# Side-chain swaps in a minibinder against a CdvA-like protein

The target is a CdvA-like coiled-coil domain-containing protein from Nitrosopumilales.

Target sequence: MSELGLGEVINDLRKKIYDIKLDLDQLGGPIQDMPELITSANLLRSNEHLTKVSEKQSELISAYEQYSNSLEDITKTIFGIQNDLKNLLKEQSKLISDGKSKVSTPKKKKISKRKPSKK

Starting binder: NRIKKTIKEMEKFLDELRIIFARFLKELEASPPGDDRENKRLARRADRQMRRAFLRAIRRILQ

Predicted starting complex, target first:
Amino acid sequence: MSELGLGEVINDLRKKIYDIKLDLDQLGGPIQDMPELITSANLLRSNEHLTKVSEKQSELISAYEQYSNSLEDITKTIFGIQNDLKNLLKEQSKLISDGKSKVSTPKKKKISKRKPSKK
Amino acid sequence: NRIKKTIKEMEKFLDELRIIFARFLKELEASPPGDDRENKRLARRADRQMRRAFLRAIRRILQ
């Protein structure tokens, strides 16, 4: 089972972006060595090159989206959990106040139970 | 009251987590993306800091 911390996940995505940028740099721009004669083979080769560049650009866009979405998801998750904890604290405080009137310890004298309203 | 203490300590832990993560992102942005060894070191350090913050929170809850 592989476990990656949040630091390593973010670093891996940033490295992925860098590696795709390197791949684009190695592919270069449009074909620069077109011979004087334009032939069917030269046009096909140029089209294949442009396709490879386009595919790498799409990969780069997708990697940037992954990175941005991961940062956003981490932030939303932390704030969401903090908000949920605040709500649980409010509910627990309310239950303790109401619950004490419901339940006595076994050693105490009998105390009438009263039902918390609207619970 | 154990439940209130648990909630309070987890909230504090999440605040610490946000601080550690924000500092890590700033450090990573300042580091060259090609410096793979340094960037892995920064990421692993941030992960250790987050884990230690979690363990401190758990220890205080169990006290």
């Amino acid at each position: 089972m592989s476990e990656l911390g949040l630091g390593e996940v973010i670093n891996d995505l940033r490295k992925k972006i860098y590696d795709i940028k390197l791949d684009l740099d190695q592919l270069g721009g449009p074909i620069q060595d077109m011979p004087e004669l334009i032939t069917s083979a030269n046009l096909l080769r140029s089209n294949e090159h442009l396709t490879k560049v386009s595919e790498k650009q799409s990969e780069l866009i997708s990697a940037y989206e992954q990175y941005s979405n991961s940062l956003e998801d981490i932030t939303k998750t932390i704030f969401g959990i903090q908000n949920d904890l605040k709500n649980l604290l409010k509910e627990q405080s309310k239950l303790i106040s109401d619950g004490k009137s419901k339940v006595s310890t076994p050693k105490k004298k009998k105390i009438s139970k009263r039902k918390p309203s609207k619970k | 009251n154990r439940i209130k203490k648990t909630i309070k300590e987890m909230e504090k832990f999440l605040d610490e987590l946000r601080i550690i993560f924000a500092r890590f992102l700033k450090e990573l942005e300042a580091s060259p993306p090609g410096d793979d060894r340094e960037n892995k070191r920064l990421a692993r350090r941030a992960d250790r800091q987050m884990r230690r913050a979690f363990l401190r929170a758990i220890r205080r809850i169990l006290q």

Every structure and outcome here is a computational prediction, and none has been tested by experiment.

## L14Q

Q: Binder L14, in helix 1, packs against target I78, I81 and Q82. What does L14Q do to affinity?

A: It sharply reduces predicted affinity, and the variant cannot be placed reliably on the target. A polar amide probably makes a poor partner for the isoleucines. The starting binder remains the working design.

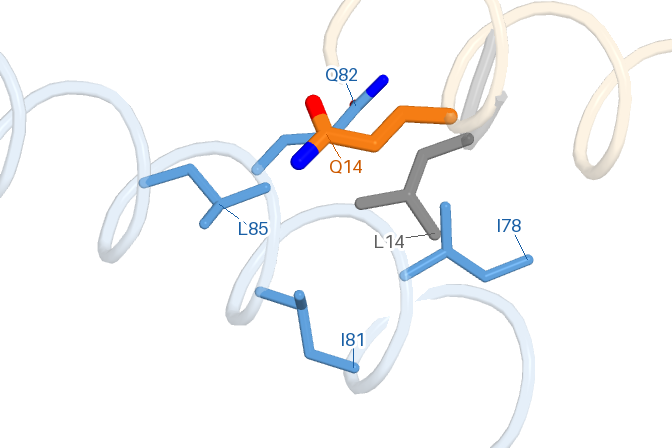
L14Q laid onto the earlier pose, with the old side chain gray, the new one orange and target I78, I81, Q82 and L85 blue. In every panel, a dashed line is a polar contact in that particular model; the text follows the consensus of the predictions, so the two can differ.

## L25D

Q: Binder L25, further along helix 1, rests on target L71. Does L25D damage the interface?

A: Yes, predicted binding suffers badly, and no convincing complex forms. The likely cost is burying a charge against leucine. L25 stays.

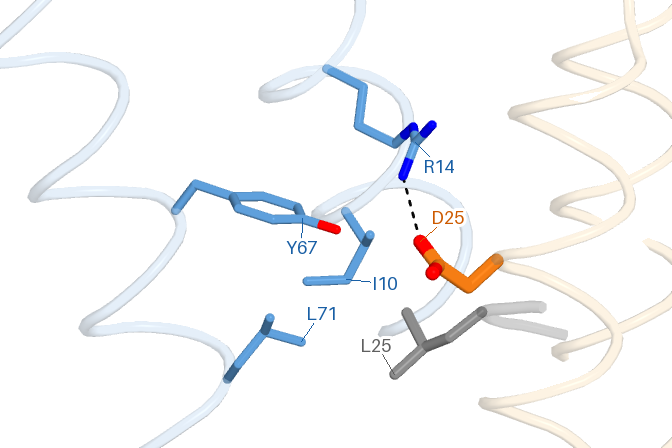
L25D with target I10, R14, Y67 and L71.

## R18L/N39Y

Q: Binder R18 in helix 1 lies against target I78 and F79, while binder N39 in helix 2 grazes target N11 and R14. Does R18L/N39Y bind better or worse than the working design?

A: Far worse in the prediction, with no dependable pose. This variant alone cannot show which swap is responsible, and neither is kept.

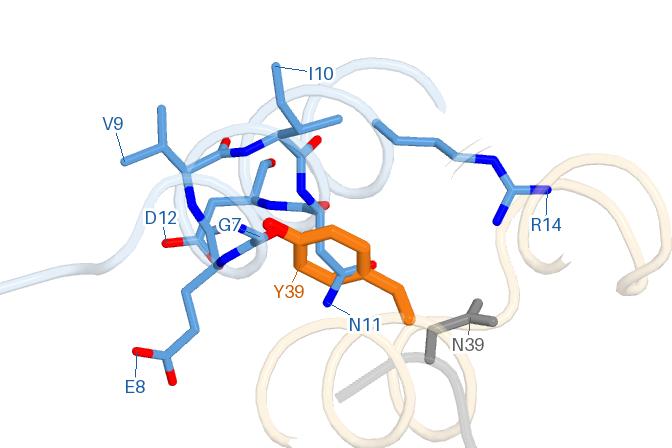
N39Y laid onto the earlier pose, near target residues including G7, E8, N11 and R14.

## N39Y

Q: Now only binder N39 changes, beside target N11 and R14. Judge N39Y: does binding drop?

A: Yes, predicted binding drops steeply, and the placement is again uncertain. The ring may be too bulky for this spot. N39Y is enough to account for the previous result, leaving the effect of R18L unknown. N39 stays.

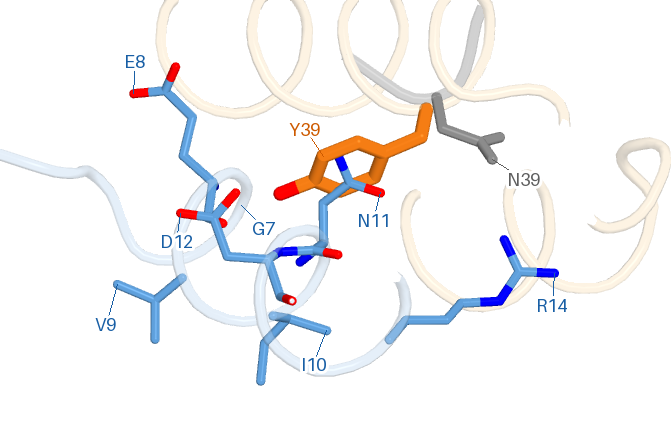
N39Y alone, overlaid on the earlier pose, with target G7 through D12 and R14.

## I7L

Q: Binder I7, early in helix 1, meets target L85, L88 and L89. Would I7L be worth keeping?

A: Not especially; predicted binding barely changes. L7 retains target L88 and L89 but loses L85, while binder K4 and L14 stop packing against target L89 and I78, respectively. Similar size and hydrophobicity seem to suffice. I7 stays.

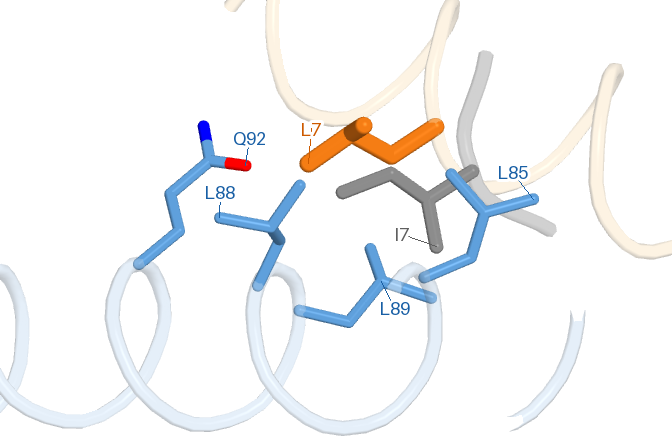
I7L with target L85, L88, L89 and Q92.

## D15H/F24H

Q: In helix 1, binder D15 hydrogen-bonds to target Q82, and binder F24 covers target G7 and I10. Does D15H/F24H weaken binding?

A: Yes, greatly, according to the prediction, which yields no trustworthy pose. Histidine may disrupt the hydrogen bond, replace the nonpolar ring poorly, or both. Both swaps are dropped.

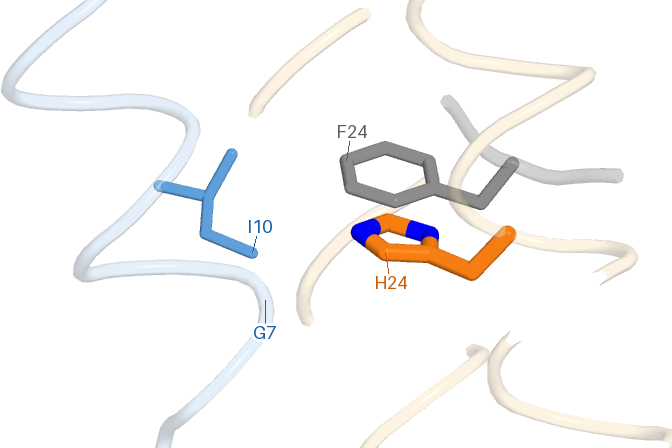
F24H with target G7 and I10.

## K8L/R18M

Q: Also in helix 1, binder K8 brushes target L89, and binder R18 contacts target I78 and F79. What does K8L/R18M do to affinity?

A: It raises predicted affinity. L8 still only brushes target L89, and M18 packs against target I78. Uncharged, nonpolar side chains plausibly suit these hydrophobic neighbors better, though neither swap can be credited separately. Both enter the working design.

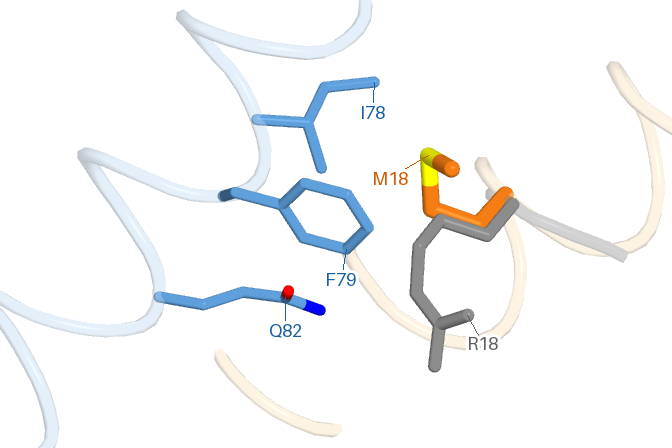
R18M with target I78, F79 and Q82.

## S31N/N39Q

Q: Binder S31, in the loop, makes a backbone hydrogen bond to target R14, and binder N39 lightly touches target N11 and R14. Does S31N/N39Q damage the interface?

A: Yes, modelled binding suffers severely, and the binder has no reliable placement. Glutamine, like tyrosine, may be too large at position 39, but S31N could also contribute. Neither is kept.

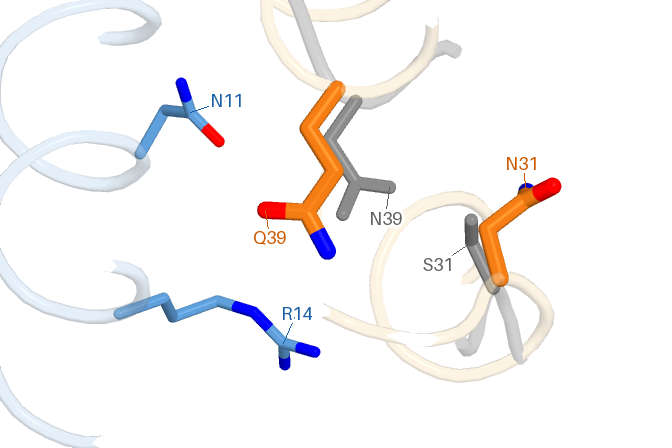
S31N and N39Q with target N11 and R14.

## K4I

Q: Binder K4, near the start of helix 1, leans on target L89. Does K4I leave binding better or worse than in the working design?

A: Better, as modelled. I4 keeps target L89 and adds Q92 and I96, and binder N1 now reaches target I96 too. The branched, nonpolar side chain appears to extend the packed surface along the target helix. K4I is carried forward.

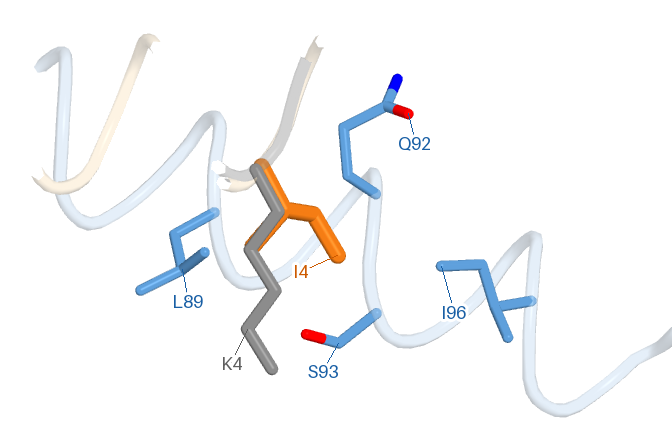
K4I with target L89, Q92, S93 and I96.

## E11L

Q: Binder E11, in helix 1, sits against target L85. Judge E11L: does binding drop?

A: No, predicted binding climbs. L11 contacts target Q82 and K86 as well as L85. Leucine probably covers the target's leucine without burying a charge, and it can also pack against the hydrocarbon portions of glutamine and lysine. E11L joins the working design.

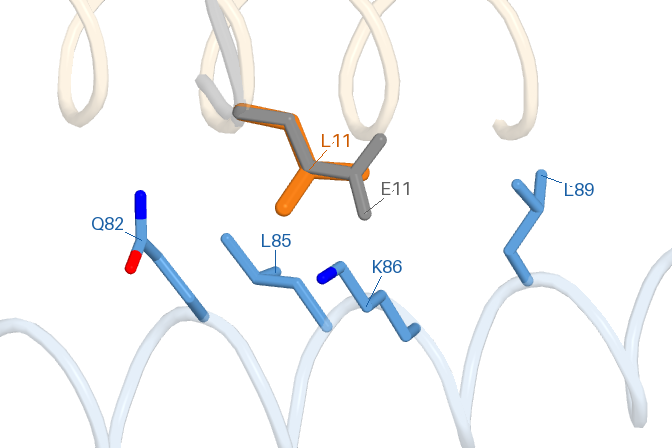
E11L with target Q82, L85, K86 and L89.

## L28W

Q: Binder L28, late in helix 1, packs against target N11 and R14 and makes a backbone hydrogen bond to R14. Would L28W be worth adopting?

A: No, predicted binding declines sharply. W28 keeps those interactions, adds packing with target I10 and Y67, and hydrogen-bonds to target N11. The contacts do not explain the decline, although the large ring might strain the fit. L28 stays.

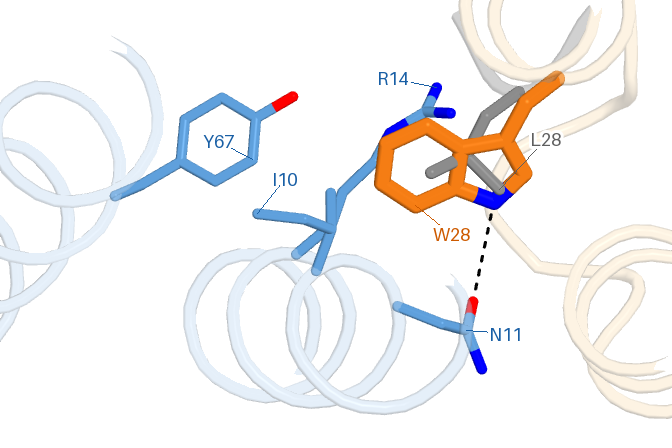
L28W with target I10, N11, R14 and Y67.

## D47Y

Q: Binder D47, in helix 2, nestles against target G5 and G7 and hydrogen-bonds to the backbone of target L6, G7 and E8, close to E8's like charge. Does D47Y weaken binding?

A: Yes, the computed loss is large. Y47 lies against target E3 and L4 instead, without the hydrogen bonds. Binder M10 and M50 lose target L85 and L6, respectively, while binder P33 gains target R14. Aspartate probably caps the exposed backbone NH groups where the target helix begins, a role that seems to outweigh the nearby repulsion. D47 stays.

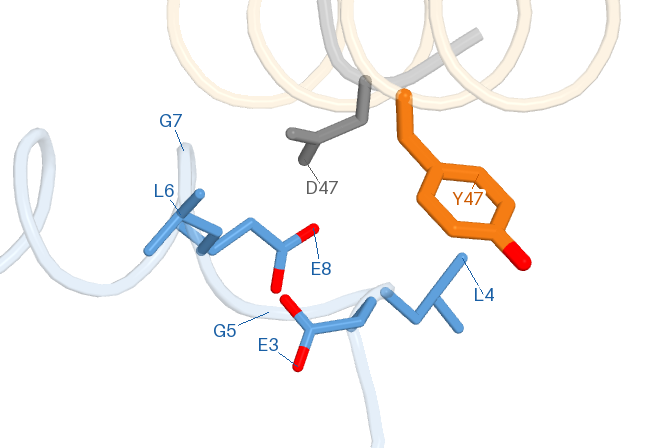
D47Y with target E3, L4, G5, L6, G7 and E8.

## D15N/G34E

Q: Binder D15 hydrogen-bonds to target Q82, and binder G34, in the loop, just reaches target Y18. What does D15N/G34E do to affinity?

A: It leaves predicted affinity about the same. N15 only skims target Q82, while E34 packs against target Y18. The changes may offset each other, or both may matter little. Neither is adopted.

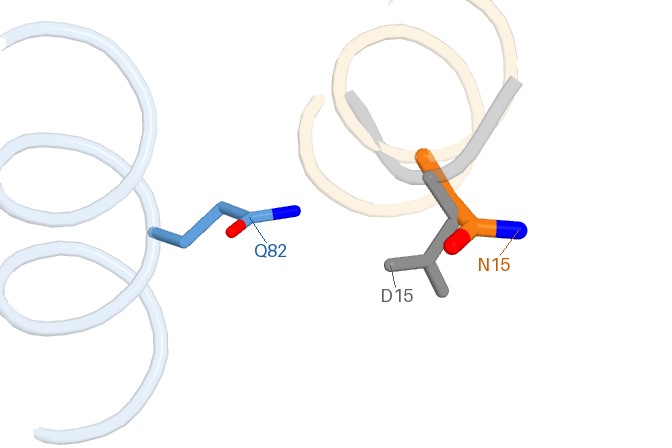
D15N with target Q82.

## S31D

Q: Binder S31 links the loop to target R14 through a backbone hydrogen bond. Does S31D damage the interface?

A: Yes, binding is expected to suffer. D31 loses that bond and scarcely meets target R14, despite their opposite charges. Binder L28 and R44 also lose packing with target N11 and E8, respectively. Aspartate may reshape the loop and shift the flanking helices. S31 stays.

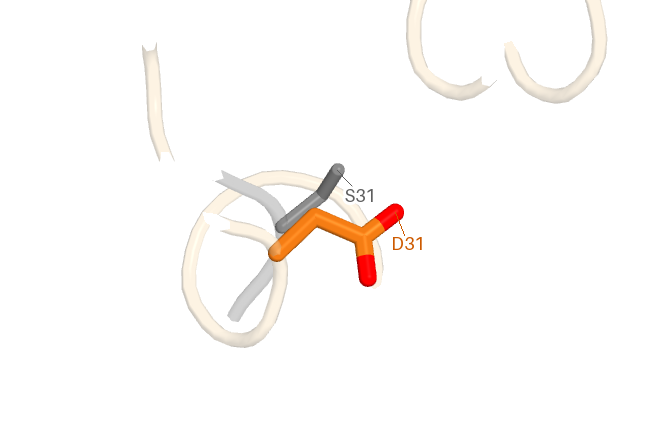
S31D, with no target residue near enough to be drawn.

## R44K

Q: Binder R44, in helix 2, packs against target E8 and forms a salt bridge with it. Is binding better or worse with R44K?

A: Neither; predicted binding looks about equal. K44 makes only glancing contact with target E8, suggesting that the salt bridge contributes little. The working design keeps R44.

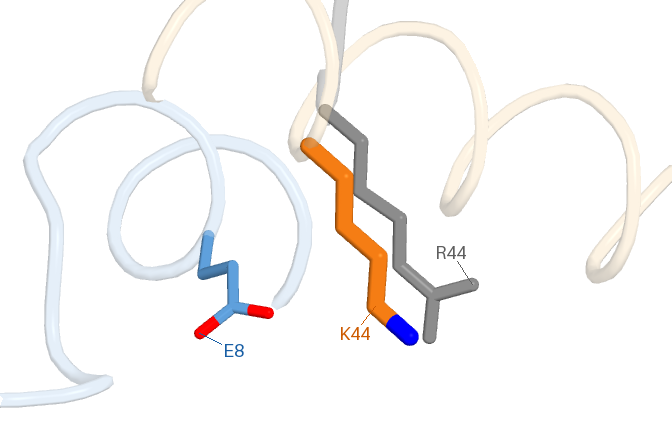
R44K with target E8.

## L28Q

Q: Binder L28 rests against target N11 and R14, with a backbone hydrogen bond to the latter. Judge L28Q: does binding drop?

A: No, modelled binding holds steady. Q28 preserves the interactions with target R14 and hydrogen-bonds to target N11, while binder N39 gains a hydrogen bond to target R14. Taken with L28W, this suggests that size matters more here than polarity. L28 stays.

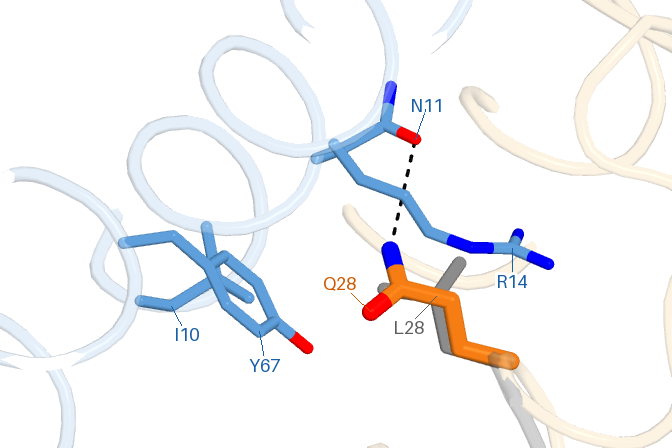
L28Q with target I10, N11, R14 and Y67.

## K4I/K8L/E11L/R18M

The best design overall carries these four swaps, all replacing charged residues in helix 1 with nonpolar ones. It is predicted to bind far better than the start, with a confidently modelled interface in which binder L8 packs against target L89 and binder M18 against target I78 and F79.

Final binder: NRIIKTILEMLKFLDELMIIFARFLKELEASPPGDDRENKRLARRADRQMRRAFLRAIRRILQ

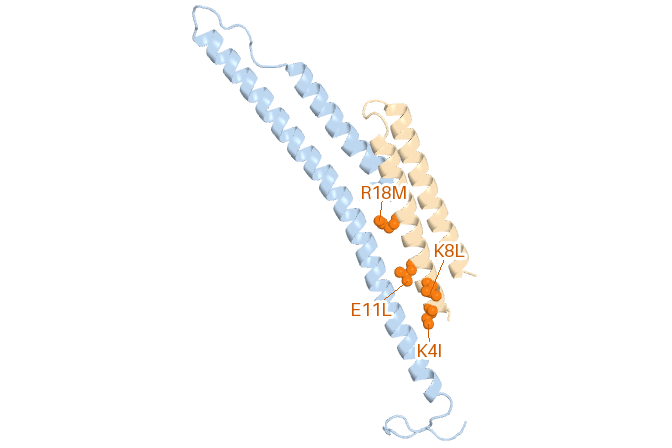
The final complex, with the target pale blue, the binder pale orange and the swapped side chains as orange spheres.

## What this target wants from a binder

The predictions favor a long hydrophobic face on helix 1. Binder I4, I7, L8 and L11 cover the target helix from Q82 to I96, binder L14 and M18 meet the patch around target I78, and binder F21, F24 and L25 cover the area around target I10 and L71. Avoid glutamine at binder position 14 and aspartate at 25.

Near the target's N-terminal helix, the predictions favor close fit and backbone hydrogen bonds. Keep binder D47 against the start of that helix and binder S31 beside target R14. Binder position 28 accepts leucine or glutamine, position 44 accepts arginine or lysine, and position 39 is best left as asparagine. Avoid aspartate at 31 and bulky aromatic rings at 28, 39 and 47, even where a ring makes new contacts.